# Side-chain preferences of a minibinder against a Pseudoalteromonas orphan protein

The target was a putative orphan protein from *Pseudoalteromonas*, or possibly one domain of it.

Target sequence: MQSIPKEKKLSVLFRLEPGCLGPQGIDHVESFCTFVNSHLHQFYFAELSVIPRFDKSLPEWEYSINQRNLDDAKVGIYLTLFKTDKNSFEEQFEEQLTENIELFFSRTK

Its site combined a strand and short helical turns with the glutamate-rich face of a long helix. The starting design was an 85-residue helical minibinder.

Starting sequence: NKELEELEAFKDMSIRQIQLFVRAYIRLRAREIGNKEELKKEISEVLKNEEAGEGLKYLSEDFIRFLKSLSKEKKEKVINFLKQL

Here is the predicted structure of the unmutated complex.
């Protein structure tokens, strides 16, 4: 697979709502996001990151290249270059999130 | 205080984030109890019935409160989402 310079990679920011971690999620969401960011399986064409969503006016997903935001149409076009699409890509990312949330619940029982 | 934190954690969650939570909860609980379909049935029962139904076996009280807190629209979307799990 080709190496892509960092400034040309797709930057993907997901804002996780504290409620995804259950009723005490507010207490845990910051440390959870820090943990997940160090354990996400990256794509060679994209850098993935997760932060808490404390401000609900901000979108759940932000996509950018070299700090310039992309709309949904441009994201879709970019992802076709890597033989995927926005829905499939987001499902793969969300699968990783689900696995980490599941792990969180198993450890805080 | 904890009830206020609980309300704040769950306040205005998007359906996509609700689905992340529900999926993770089901995966863990189904593994623990060995009966994914009964777990899904109990979740659906809570979403459809404002009164707690007959004795539920597998859901924690905080998860029941979460499910009951959802708007009618979000409850319907979660019921449909359960069919995919």
């Amino acid at each position: 697979m080709q190496s892509i310079p960092k400034e040309k990679k797709l930057s993907v920011l997901f804002r996780l709502e504290p409620g995804c971690l259950g009723p005490q999620g507010i207490d845990h969401v910051e440390s959870f996001c820090t943990f997940v960011n160090s354990h996400l399986h990256q794509f060679y064409f994209a850098e993935l990151s997760v932060i808490p969503r404390f401000d609900k006016s901000l979108p759940e997903w932000e996509y950018s290249i070299n700090q310039r935001n992309l709309d949904d149409a441009k994201v879709g076009i970019y992802l076709t270059l890597f033989k995927t699409d926005k829905n499939s890509f987001e499902e793969q990312f969300e699968e990783q999130l689900t696995e980490n949330i599941e792990l969180f619940f198993s450890r805080t029982k | 205080n904890k009830e206020l934190e609980e309300l704040e954690a769950f306040k205005d969650m998007s359906i996509r984030q609700i689905q992340l939570f529900v999926r993770a909860y089901i995966r863990l609980r189904a593994r623990e109890i060995g009966n994914k379909e009964e777990l899904k049935k109990e979740i659906s029962e809570v979403l459809k019935n404002e009164e707690a139904g007959e004795g539920l076996k597998y859901l924690s009280e905080d998860f029941i409160r979460f499910l009951k807190s959802l708007s009618k629209e979000k409850k319907e979307k979660v019921i449909n989402f359960l069919k995919q799990l």

The binder's helix 1 and the following loop lay along target residues 17–27, while helix 2 reached from target F14 and C20 across the long helix to K109. Each design made one substitution in the parent, the best binder up to that point. All structures and binding effects are computed estimates, still to be confirmed by experiment.

## Around the target's glycine-rich turn

Q17N, early in helix 2, raised computed binding. The glutamine had touched target F14, L16, E17, C20 and E60, and hydrogen-bonded to E60 and the backbones of R15 and E17. Asparagine gave up R15 and L16 but added a bond to the E17 side chain, as did binder S14. The shorter amide may have fitted this polar cluster more closely, and the design became the parent.

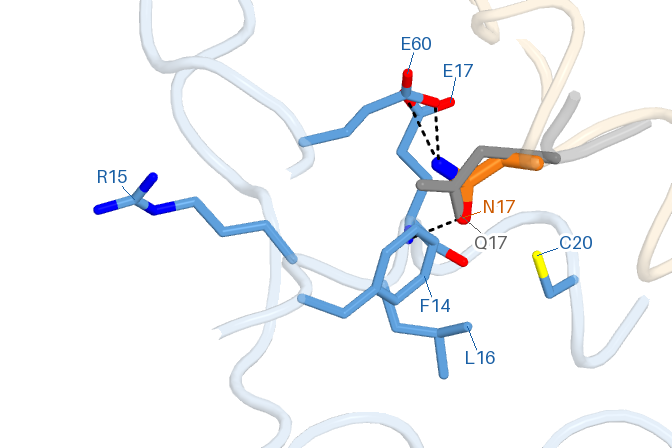
Q17N beside target F14, R15, L16, E17, C20 and E60, with the old side chain gray, the new one orange and target residues blue. Throughout, dashed lines are the polar contacts of just the one model drawn; the text counts only contacts that most of the models share.

With F21S, one turn further along, the modelled interface deteriorated sharply. The ring had rested against target C20, G22 and F105, whereas serine made only a hydrogen bond to the target's G19 backbone. That bond was probably poor compensation for the lost nonpolar surface.

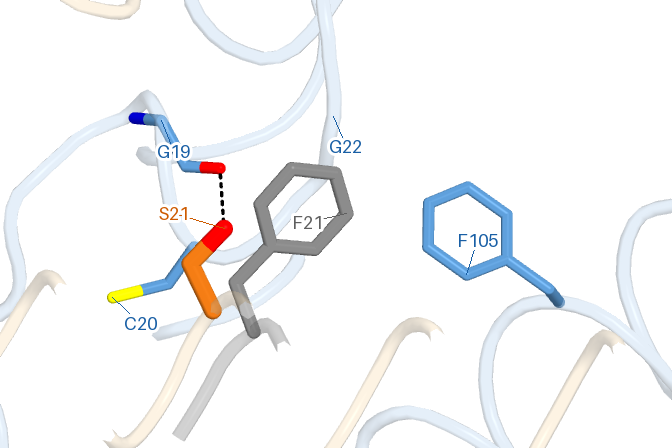
F21S with target G19, C20, G22 and F105.

The loop substitution D12L sent computed binding far down. Aspartate had only grazed target E17 and K56. The leucine's backbone bonded to K56, but helix 1 lost a contact with target I26 and its backbone bond to G19, suggesting an indirect effect through the shape of the loop.

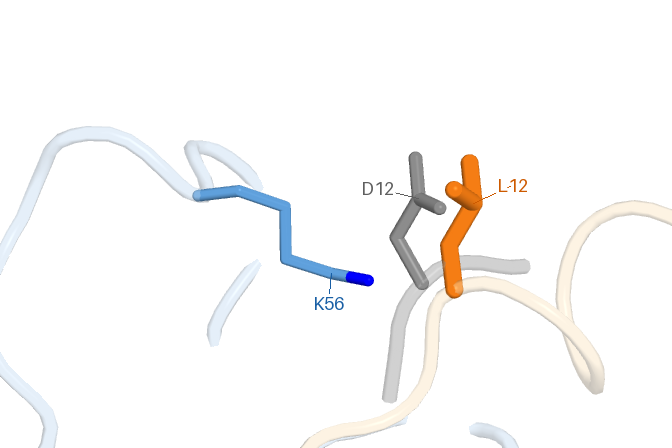
D12L with target K56.

Computed binding also fell steeply with F10L, at the end of helix 1. Phenylalanine had covered target G19, G22 and P23; leucine missed P23, and binder E8 and A9 lost target I26. Glycines and prolines offer surfaces that suit a flat ring, which a branched chain may have been unable to match.

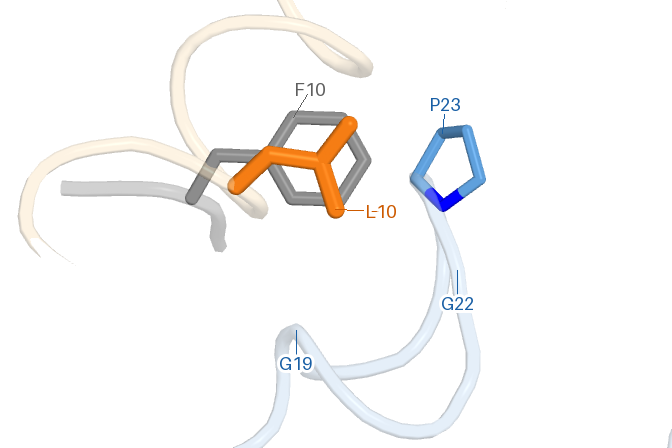
F10L with target G19, G22 and P23.

F21N made the modelled interface much worse. Asparagine still touched target C20 and bonded to the G19 and C20 backbones, but reached neither G22 nor F105. As with serine, hydrogen bonds apparently could not replace the ring.

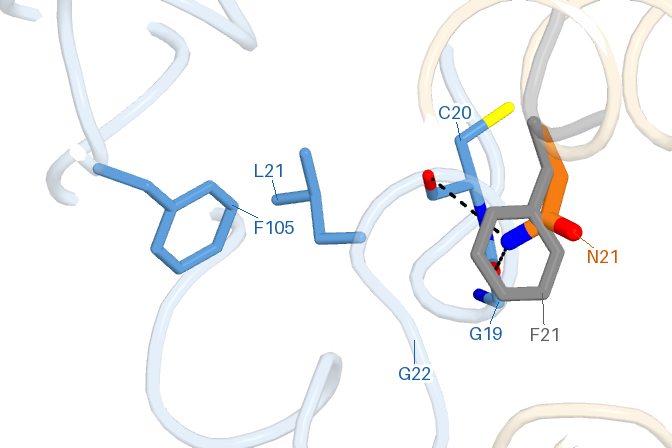
F21N with target G19, C20, L21, G22 and F105.

## Helix 2 along the target's long helix

R23Q lowered computed binding. Glutamine kept the arginine's contact with target T98 and added a hydrogen bond to it. Although R23 had no salt bridge in the parent, its positive charge may have been useful near target E94 and E95.

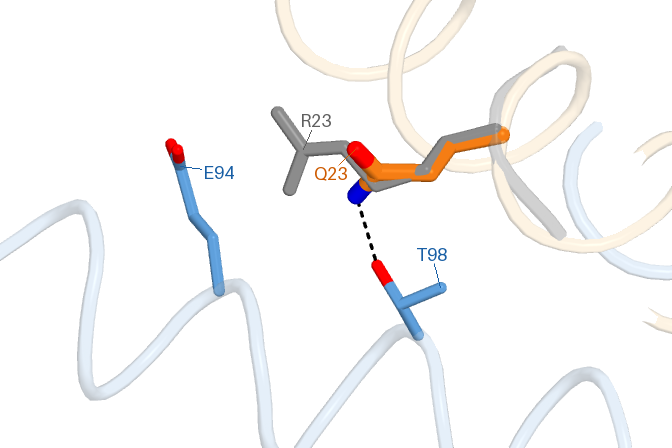
R23Q with target E94 and T98.

After E32Q, computed binding was essentially unchanged. The salt bridge to target K109 disappeared, and glutamine found no lasting partner. This pair at the rim of the site seemed to contribute little, and the parent was retained.

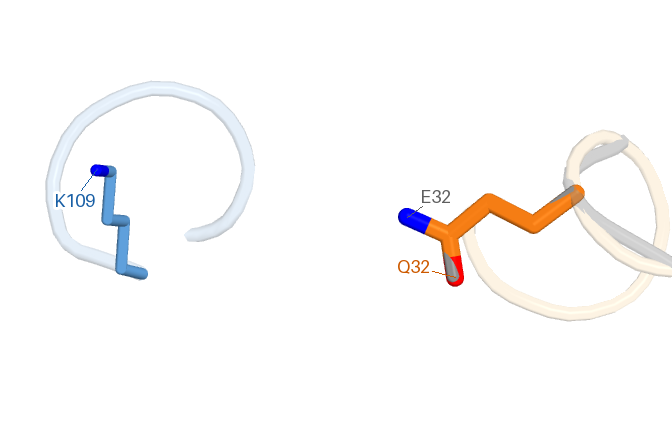
E32Q with target K109.

## The loop and its flanking helices

S14Q caused a large deterioration of the modelled interface. Serine, just before helix 2, had hydrogen-bonded to target E17 and E60. The variant could not be placed reliably on the target, so its contacts were unknown, though a longer side chain might have crowded this junction.

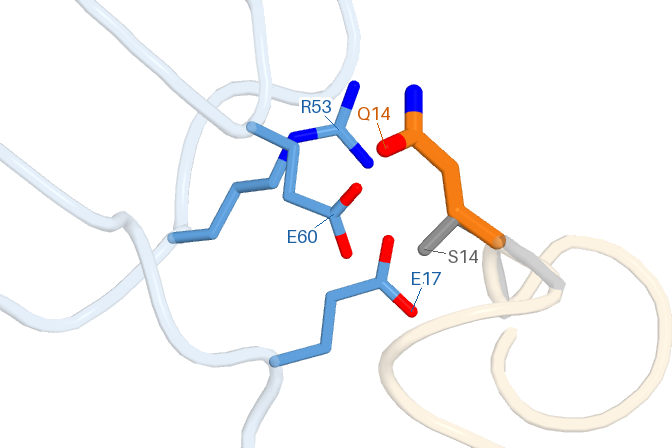
S14Q with target E17, R53 and E60.

Next door, M13Q brought computed binding down substantially. Methionine had lain against target G19 and C20. Glutamine touched E17 and G19 and bonded to the G19 backbone, but left C20, while binder A9 lost its own bond to G19. A polar amide was plausibly a poor substitute in this nonpolar contact.

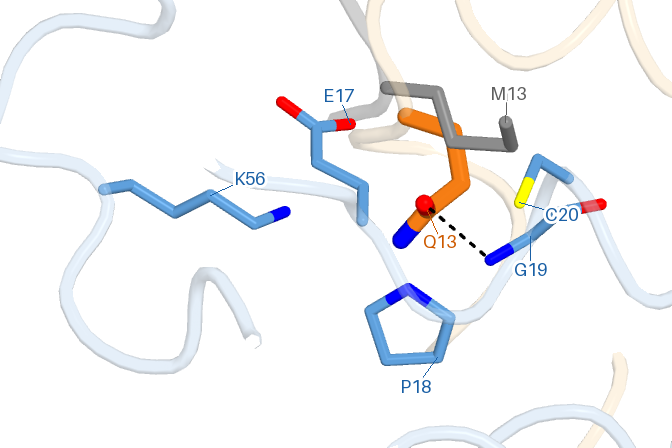
M13Q with target E17, P18, G19, C20 and K56.

For R27K, in helix 2, the drop in computed binding was large. Arginine had formed salt bridges with both target E95 and E102. Lysine still lay against T98 and E102 but paired only with E95, so the broad guanidinium group probably mattered as well as the charge.

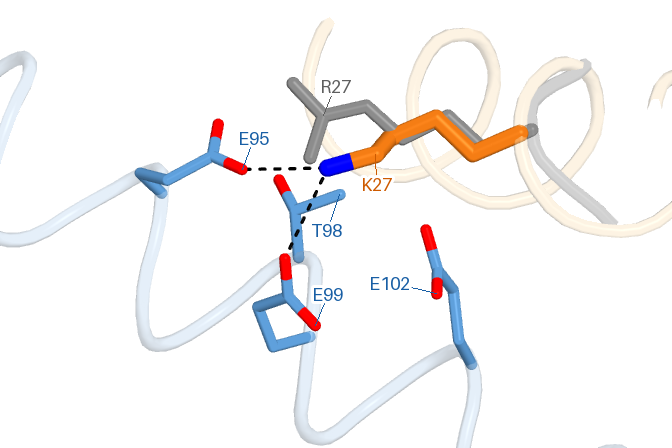
R27K with target E95, T98, E99 and E102.

The modelled interface deteriorated severely with F10V. Valine only brushed target G19, G22 and P23, which the ring had covered, and binder E8 and A9 again lost target I26. Together with leucine, this suggested that smaller aliphatic side chains could not fill the position.

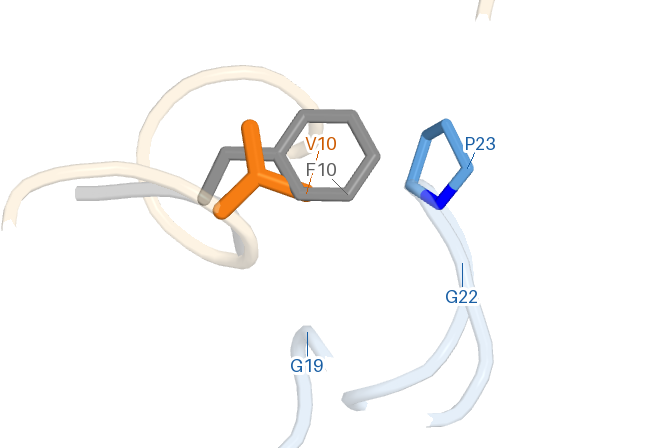
F10V with target G19, G22 and P23.

N17D drove computed binding far down. No dependable pose was obtained, so the fate of the asparagine's bonds to target E17 and E60 could not be followed. Aspartate is similar in size but cannot donate side-chain hydrogen bonds, and its charge would probably repel both glutamates.

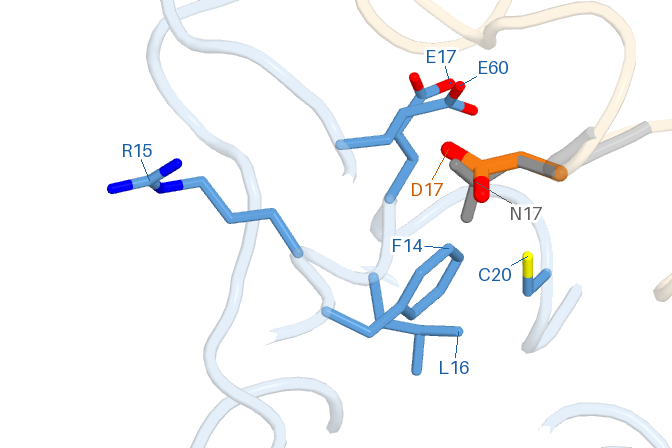
N17D, laid onto the parent's pose, with target F14, R15, L16, E17, C20 and E60.

## From helix 1 to the middle of helix 2

F21Y improved the modelled interface. Tyrosine preserved the ring's contacts with target C20, G22 and F105. Elsewhere, binder E5 reached target I26 and the D12 backbone bonded to target K56, while N17 lost its bond to the target's E17 side chain. The hydroxyl had no evident partner, so the contacts did not clearly explain the gain. This design became the new parent.

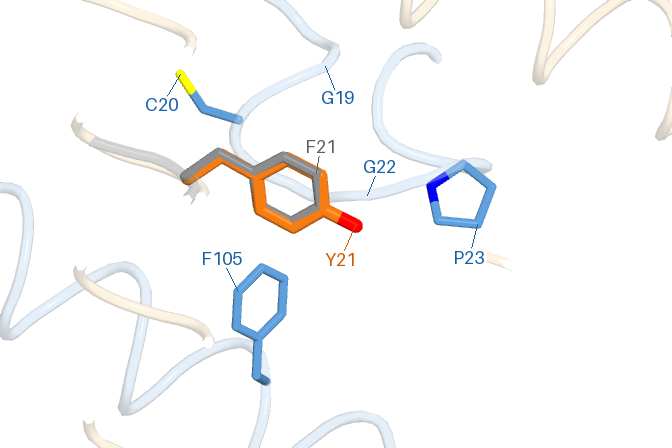
F21Y with target G19, C20, G22, P23 and F105.

Near the binder's N terminus, K2I lowered computed binding greatly. Lysine had scarcely reached target Q24, and isoleucine made no persistent contact. The newly gained contacts of binder E5 and D12 vanished, but so large an effect remained unexplained.

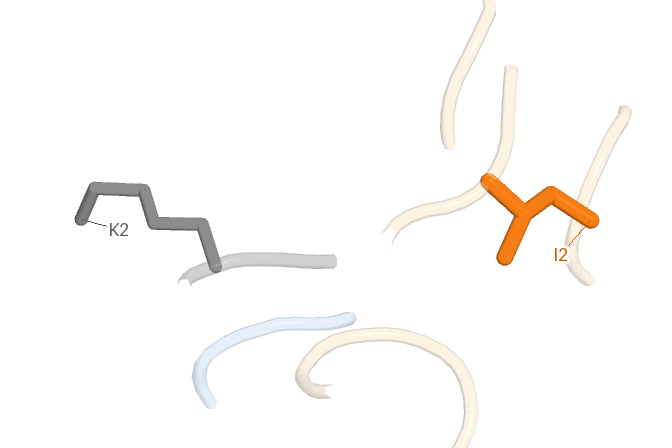
K2I, with the parent laid onto the new pose and no target residue near enough to be drawn.

With S14D, the modelled interface became far poorer. Aspartate kept the backbone bond to target E17 and gained a salt bridge with target R53, but replaced serine's side-chain bonds to E17 and E60 with a nearby like charge. Since neutral glutamine had also fared badly, repulsion was probably only part of a requirement for a small hydrogen-bond donor.

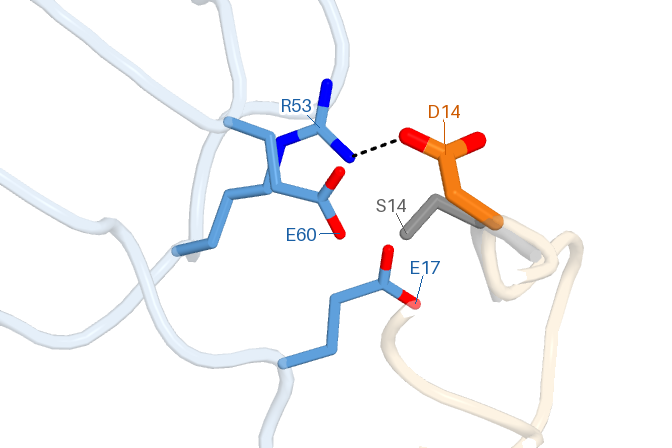
S14D with target E17, R53 and E60.

Computed binding went down heavily with N17M. Methionine retained the packing against target F14, E17 and C20 but lost the hydrogen bonds to E60 and the E17 backbone. Across the four residues compared here, a neutral amide seemed to be needed, preferably the shorter one.

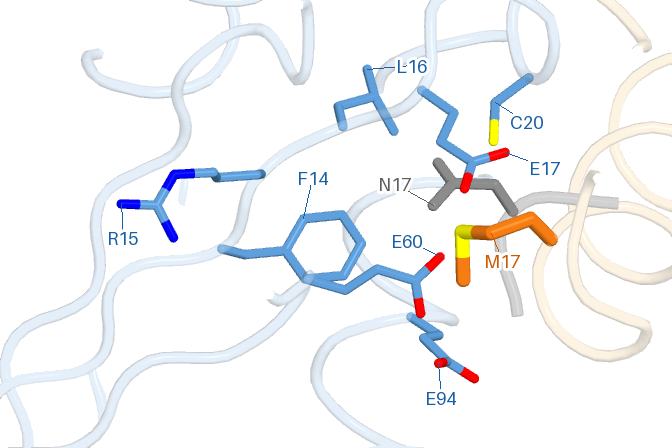
N17M with target F14, R15, L16, E17, C20, E60 and E94.

M13F led to a major decline in computed binding. The ring kept methionine's contacts with target G19 and C20 and added E17, while binder E5 lost target I26. These changes explained little, although the results for glutamine and phenylalanine together suggested a need for both flexibility and nonpolar character.

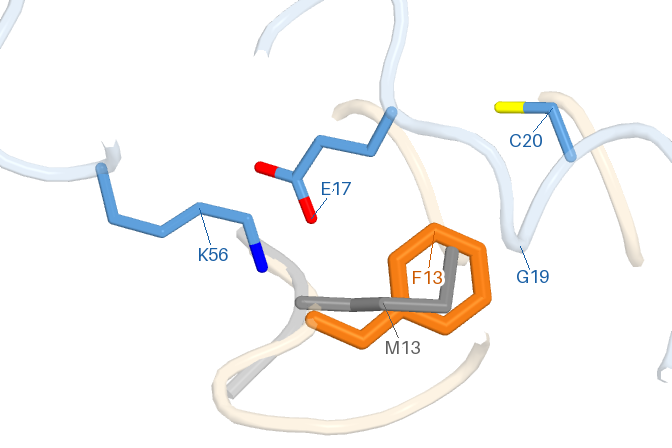
M13F with target E17, G19, C20 and K56.

## What the target asks of a binder

The best design carried Q17N/F21Y. Its interface was confidently modelled, and its computed binding was far above that of the starting design.

Final sequence: NKELEELEAFKDMSIRNIQLYVRAYIRLRAREIGNKEELKKEISEVLKNEEAGEGLKYLSEDFIRFLKSLSKEKKEKVINFLKQL

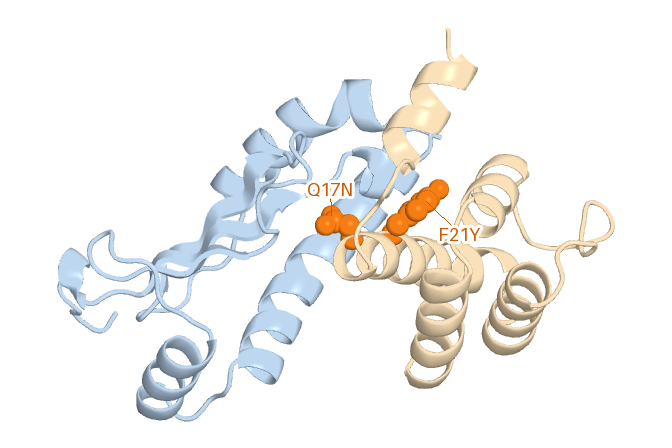
The final complex, with the target pale blue, the binder pale orange and the Q17N/F21Y side chains as orange spheres.

The predictions favored aromatic rings at two binder positions: phenylalanine at 10, over target G19, G22 and P23, and tyrosine ahead of phenylalanine at 21, against target C20, G22 and F105. Between them, methionine was preferred at 13. Beside target E17 and E60, they favored compact, neutral hydrogen-bond donors, serine at 14 and asparagine at 17. Facing the acidic helix, arginine was preferred at 27 and, by a smaller margin, at 23, whereas the charge at 32 appeared dispensable. Binder R16, L20, A24, L28 and R31 also contacted that helix but were never varied.

The changes to avoid, according to the predictions, were smaller or non-aromatic residues at 10 and 21, a polar or bulky ring replacement at 13, acidic or longer side chains at 14 and 17, and lysine at 27. Hydrophobic replacements at 2 and 12 were also disfavored, even though the original residues hardly met the target.